Reading side-chain replacements in a minibinder against a bacterial iron chaperone

The target is a bacterial iron chaperone, or possibly one domain of it.

Target sequence: MTFDDYLQRIADEKPRERMRNLLLHVQRTFPELKPVIKWNQPMFTDHGTFIIGFSIAKKHIALAPEYVALEAFRDDFLARGYKLTKMLVQIPHTNNVDEALIDRVIAFNINYKKDRDGFWLPSR

Starting binder: QEMSAEDYASSLEYLLEIFPEYAEDVLSEEELREFNRSARSALRELRREIEREKHRSAILEAIKERVDFLIRAYQ

Computed backbone of the complex, before any changes:
């Protein structure tokens, strides 16, 4: 499955195009990351480690940045009106997708995980 | 290559976090809550088993290192 195949499964045009633009932005900004589909979800990896994943729901786009980045950028996410779960940052479809903030999160994870071997961070 | 048990458990946790996004047109809210409760319980049990195995493996590795040391000392 490719990102284009994934995007075609999103029924509503506006959410689909918001996700498309976000994925393209990440690919262009971080060409060193490998785009992959795992468990039917788009994600980006570096040297076999998970950097960030994306998903979409009826009311939001979600980022999965893992717990270290989620905690490090908690106040930044909350300042944008994003909702946080245990593992996800949920961006309402009515909210702006702050690409500059997402770039900072991705850059943080690339550096934080540069010497790690596992796909995920160790559980807390 | 084969995924470690810890990576497998973390992958399952990721799937459980996103699952409601896929299920809301298929399951009632009650069915979703029940599935999530049951699945989270199973995940906790899996993680407990992983921790027990990590502890057992650490003991066995320490034993192996001690045995290897003694074998080399008699050569």
């Amino acid at each position: 499955m490719t990102f284009d195949d994934y995007l075609q499964r999103i029924a509503d045009e506006k959410p689909r195009e918001r996700m498309r633009n976000l994925l393209l932005h990440v690919q262009r900004t971080f060409p060193e990351l490998k785009p992959v589909i795992k468990w039917n979800q788009p994600m980006f990896t570096d040297h076999g480690t998970f950097i960030i994943g994306f998903s979409i729901a009826k009311k939001h786009i979600a980022l999965a940045p893992e717990y270290v980045a989620l905690e490090a950028f908690r106040d930044d996410f909350l300042a944008r009106g994003y909702k946080l779960t245990k593992m996800l940052v949920q961006i309402p479809h009515t909210n702006n997708v702050d690409e500059a903030l997402i770039d900072r999160v991705i850059a943080f994870n690339i550096n934080y995980k540069k010497d790690r071997d596992g796909f995920w961070l160790p559980s807390r | 290559q084969e995924m470690s048990a810890e990576d497998y458990a973390s992958s399952l946790e990721y799937l459980l976090e996103i699952f409601p996004e896929y299920a809301e047109d298929v399951l009632s809210e009650e069915e979703l809550r029940e599935f999530n409760r049951s699945a989270r319980s199973a995940l906790r049990e899996l993680r407990r088993e992983i921790e027990r195995e990590k502890h057992r493996s650490a003991i066995l590795e320490a034993i192996k290192e001690r045995v290897d040391f003694l074998i080399r000392a008699y050569q």

Every structure and binding outcome here is computed, and none is measured.

We begin with L15V+I18A in the binder's first helix, where L15 rests against target W39 and I18 against target Q41 and L88. Predicted affinity decreases relative to the starting design, which remains the running best. V15 still meets W39, but A18 only grazes target Q41 and S55. Lost packing at position 18 is a likely cause, though the replacements are not tested separately.

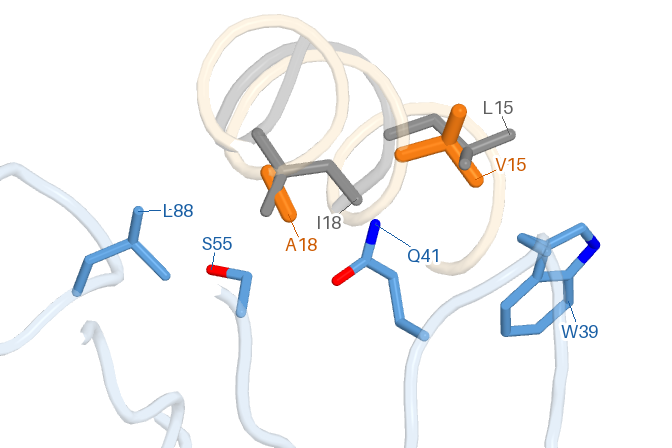
L15V and I18A near target W39, Q41, S55 and L88, with old side chains gray, new ones orange and target residues blue. Only one of the repeated predictions is pictured each time, with dashes for its possible hydrogen bonds; some don't hold up in repeat predictions, and the text doesn't count them.

E34K+I63T alters the second and third helices at positions with no stable target contact. In the model, this binder roughly matches the running best. Neither new residue engages the target, which probably explains the tolerance, and neither is kept.

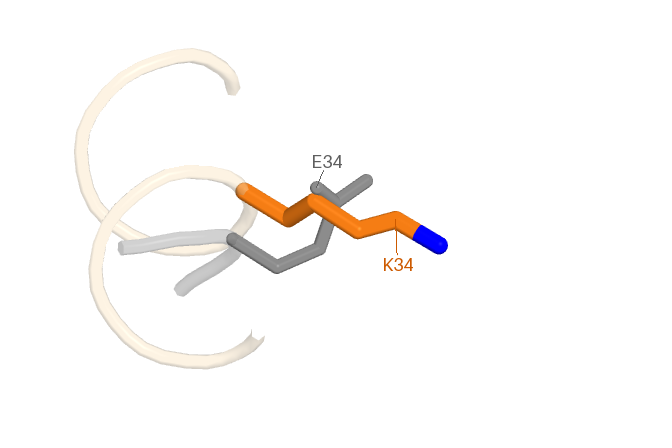
E34K, with no target residue near enough to draw.

E17F replaces a first-helix glutamate that hydrogen-bonds to target T85 and lies against M87 and L88. The predicted consequence is a large gain, and this variant becomes the running best. F17 settles against target K86 and M87, whose hydrocarbon portions plausibly suit a ring. Adjustments elsewhere may matter too: binder Y14 reaches target F50, and the backbone of binder V26 bonds to target K58.

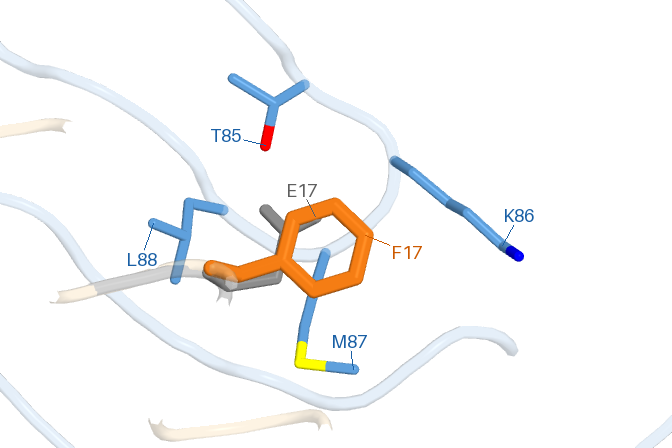
E17F beside target T85, K86, M87 and L88.

Y14I+F17L replaces that ring along with binder Y14, which nestles among target W39, M43, F50, A64, M87 and W120. The variant is predicted to be far worse than the running best. I14 retains only M87 and W120, and L17 only M87. The smaller, branched side chains seem unable to cover the same surface as the rings.

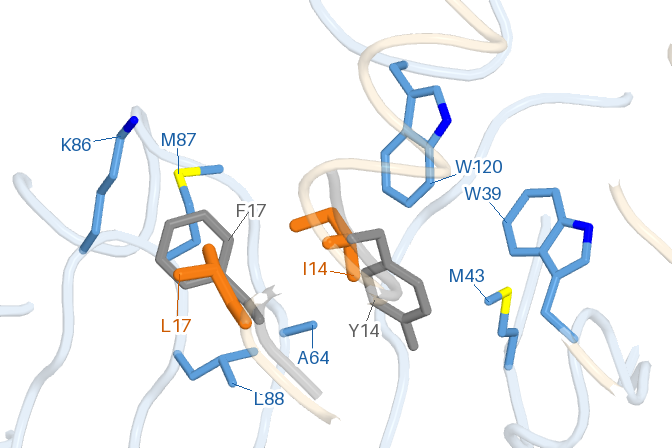
Y14I and F17L among target W39, M43, K86, M87 and W120.

D7E lengthens a first-helix aspartate that lies against target W120 and hydrogen-bonds to its backbone. The computed call is a large loss. The binder can no longer be placed reliably, so its new contacts are unknown. Since the charge is unchanged, reach may be what matters.

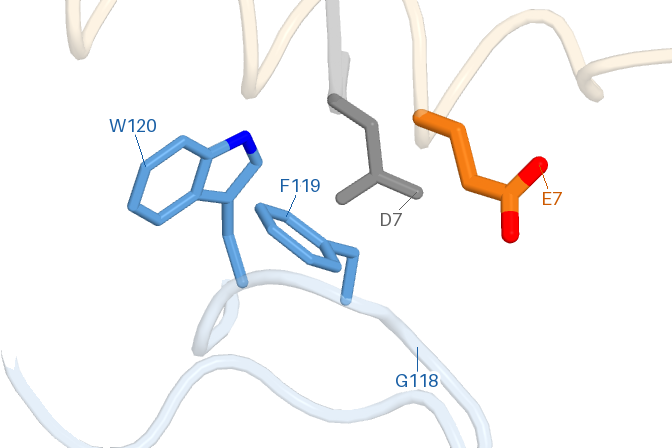
D7E beside target G118, F119 and W120.

F17W+S41Q+L46F enlarges three binder residues: F17 on target K86 and M87 and, in the second helix, S41 at the edge of target N40 and L46 on target W39. With the running best as the baseline, this sharply lowers expected affinity. No dependable complex emerges. Crowding is possible, but no single replacement can be blamed.

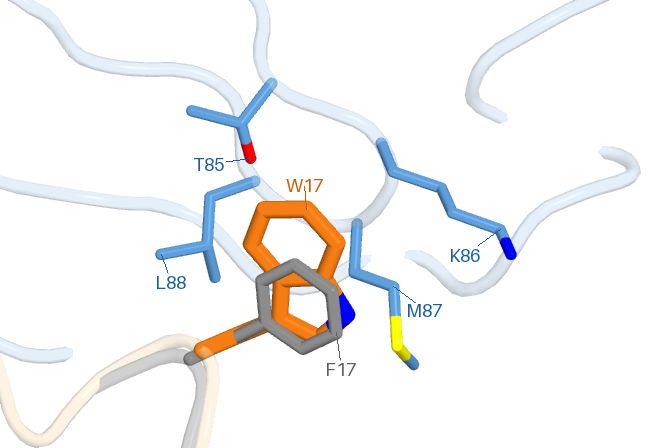
F17W beside target T85, K86, M87 and L88.

V26W changes the binder loop residue whose backbone bonds to target K58. Predicted affinity falls far below that of the running best. W26 finds no lasting contact, while binder Y14 leaves target F50 and binder I18 leaves target S55. The bulky ring may disturb the loop and shift how the binder sits.

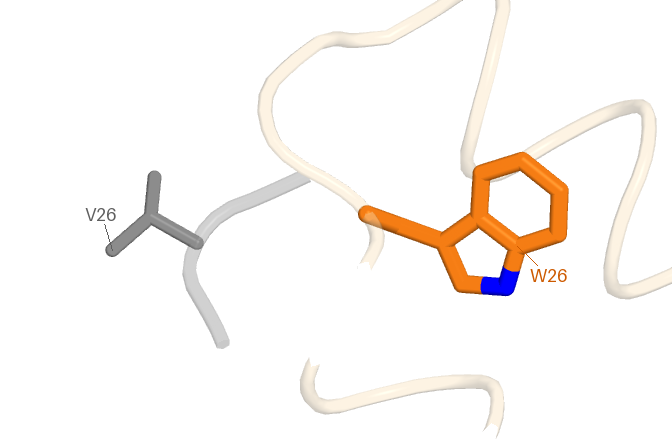
V26W, with the old binder laid onto the new pose and no target residue near enough to draw.

In M3I+Y22E+E45Q, the binder's original M3 brushes target F119, while Y22 and E45 bond to the backbones of target I56 and W39, respectively. The modelled binder greatly underperforms the running best. I3 loses contact, E22 meets target A57, and Q45 keeps W39 while adding bonds to target N40. Those additions seem outweighed by losses, including the bond from binder D7 to the target W120 backbone.

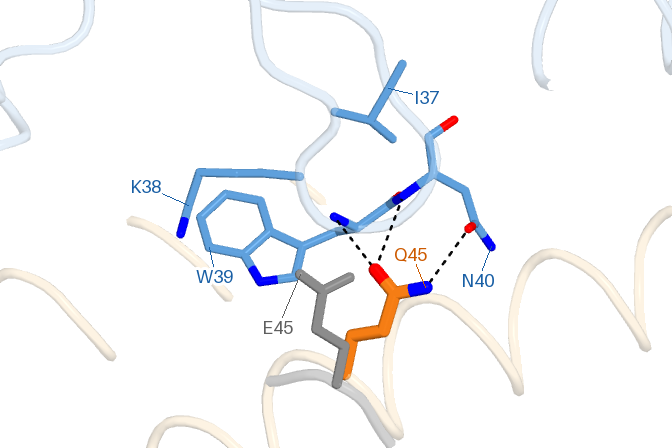
E45Q beside target I37, K38, W39 and N40.

S11L+A42Y replaces two small binder residues that touch target W39. S11 also hydrogen-bonds to target W120, and A42 meets target N40. The predicted result is a large loss, with no trustworthy binding arrangement. One or both sites probably lack room, and leucine cannot make serine's side-chain hydrogen bond.

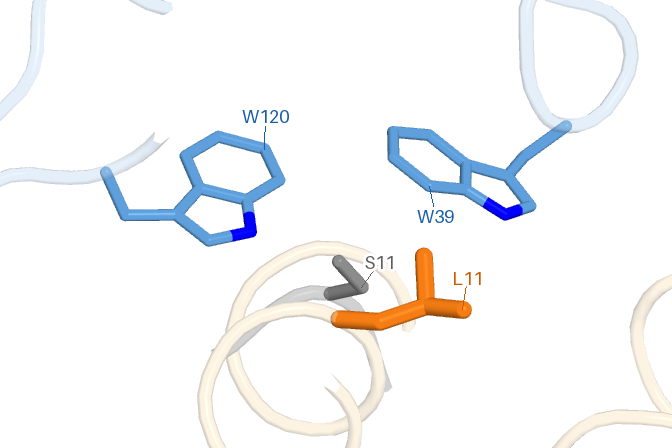
S11L beside target W39 and W120.

Y14M+S38L removes the binder's well-surrounded tyrosine ring and a second-helix serine that hydrogen-bonds to target N40. The prediction is far worse than for the running best. The binder's placement is uncertain, and losing either the ring or the serine hydroxyl could be responsible.

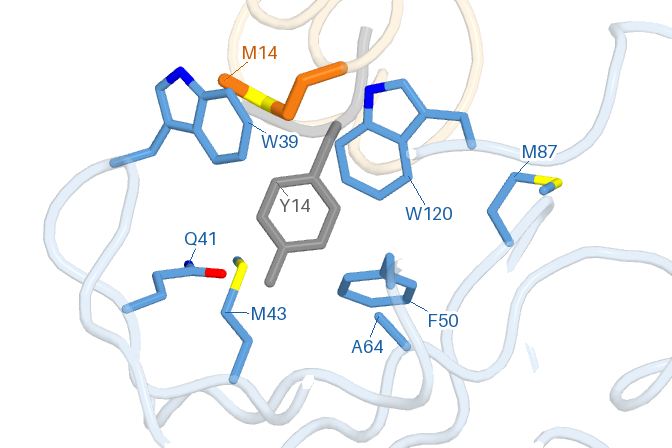
Y14M among target W39, M43, F50, A64, M87 and W120.

S38D+E45W changes the binder's hydrogen-bond partners for target N40 and W39. The computed verdict is a large loss, again without a reliable complex. Added charge at 38 or bulk at 45 may suit this target loop poorly.

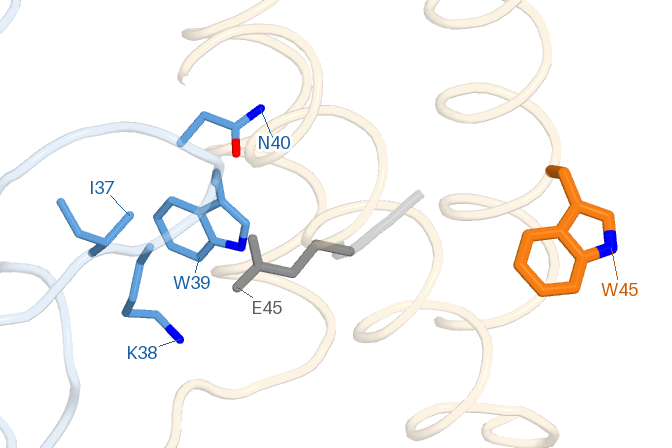
E45W near target I37, K38, W39 and N40, with the variant laid onto the earlier pose.

E21S+S38L+S41T shortens binder E21, which bonds to target H60 and touches L88, and replaces both serines near target N40. Against the running best, expected affinity drops steeply. The complex is too uncertain to interpret, although both variants containing S38L share this fate.

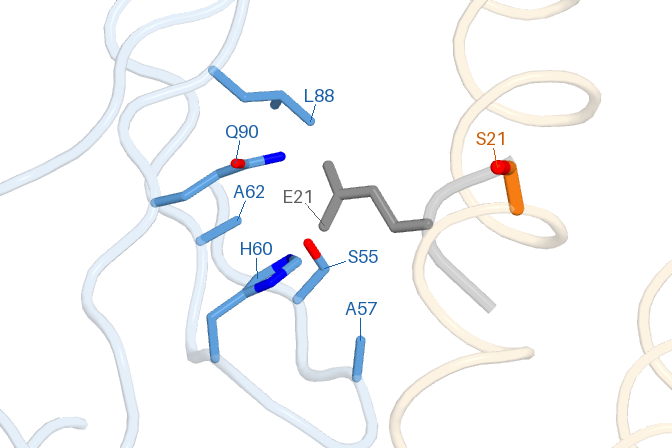
E21S near target H60, L88 and Q90, with the variant laid onto the earlier pose.

Y14F+L27G+E65A removes the hydroxyl from binder Y14, a loop leucine from beside target K58, and a third-helix charge with no target contact. Predicted affinity increases, and all three replacements enter the running best. F14 lies against target W39, Q41, M43 and W120, while G27 and A65 make no lasting contact. Binder D7 also regains a bond to the target F119 backbone. The ring at 14 appears sufficient without its hydroxyl, but credit for the gain cannot be divided.

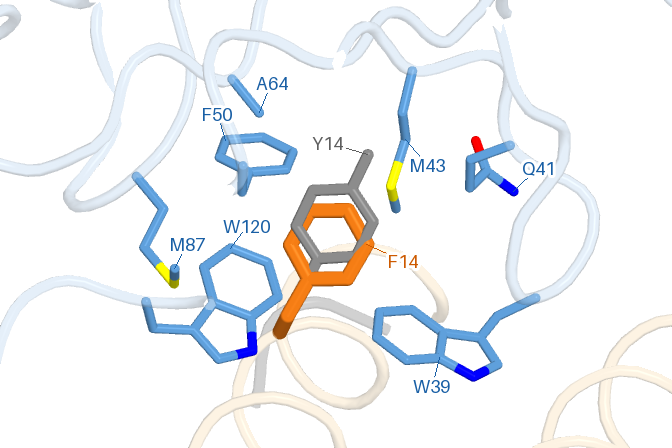
Y14F among target W39, Q41, M43 and W120.

D7S+E45S shortens two binder acids: D7 bonds to the backbones of target F119 and W120, and E45 to that of target W39. This binder is predicted to underperform the running best. S7 only skims its partners, and S45 touches W39 without the bond. Serine is probably too short to reach these backbone groups.

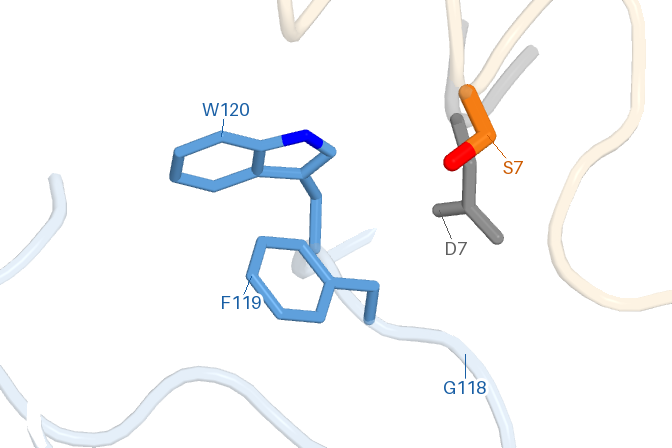
D7S beside target G118, F119 and W120.

S41L+A42Q alters binder S41, which grazes target N40, and A42, which rests on target W39. The modelled consequence is a large loss. L41 makes no stable contact, while Q42 gains a bond to the W39 backbone. Binder S38 loses its backbone bond to N40, suggesting that added bulk displaces the helix, though the contacts hardly explain so large an effect.

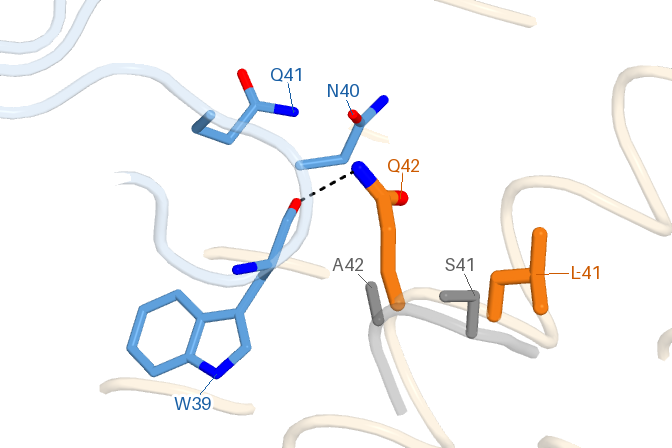
S41L and A42Q near target W39, N40 and Q41.

F17E+Y22Q restores glutamate where the binder's ring meets target K86 and M87, and replaces a tyrosine now bonded to target Q41. The variant is predicted to be better than the running best and takes its place. E17 recovers its bond to target T85 and still touches M87, Q22 makes only glancing contacts, and binder I18 regains target Q41. Because E17F helped earlier, either Y22Q outweighs a cost at 17 or the preference there depends on the surrounding residues.

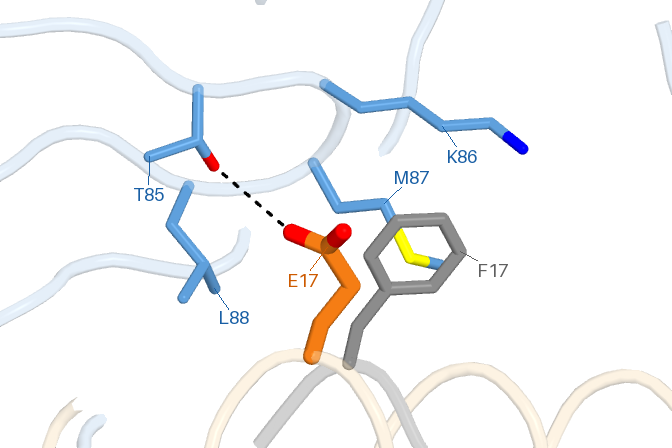
F17E beside target T85, K86, M87 and L88.

The overall best design differs from the start by Y14F+Y22Q+L27G+E65A. It is predicted to bind far better, with a confidently modelled interface.

Final binder: QEMSAEDYASSLEFLLEIFPEQAEDVGSEEELREFNRSARSALRELRREIEREKHRSAILEAIKARVDFLIRAYQ

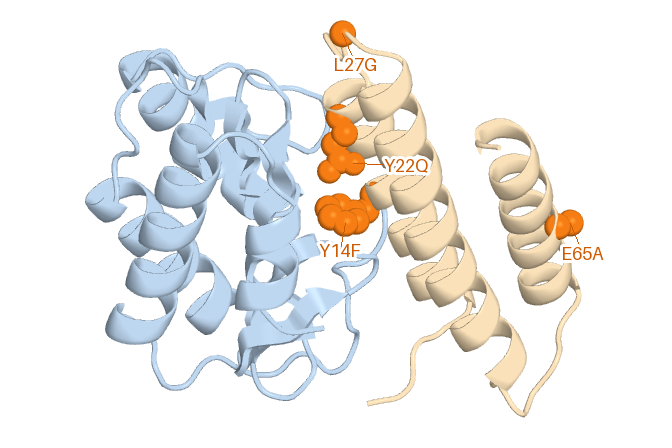
The final complex, with the target pale blue, the binder pale orange and side chains that differ from the start as orange spheres.

The predictions favor a binder built around target W39 and W120. Its first helix supplies an aromatic ring at 14, a small hydrogen-bonding serine at 11, and aspartate at 7 to meet the target backbone. Further along, hydrophobic L15 and I18 provide packing, while binder E13 pairs with target K86 and binder E21 bonds to target H60 and Q90. Position 17 can hold phenylalanine or glutamate, depending on context. In the second helix, the favored designs keep S38, A42, E45 and L46 against the target's W39 and N40 loop.

The predictions disfavor glutamate at binder position 7 and tryptophan at 26, each tested alone. Less directly, combined replacements argue against removing the ring at 14, shortening 7, 18, 21 or 45, and adding bulk at 11, 38, 41 or 42. Near target W39, preserving a close fit appears to count for more than adding a hydrogen bond.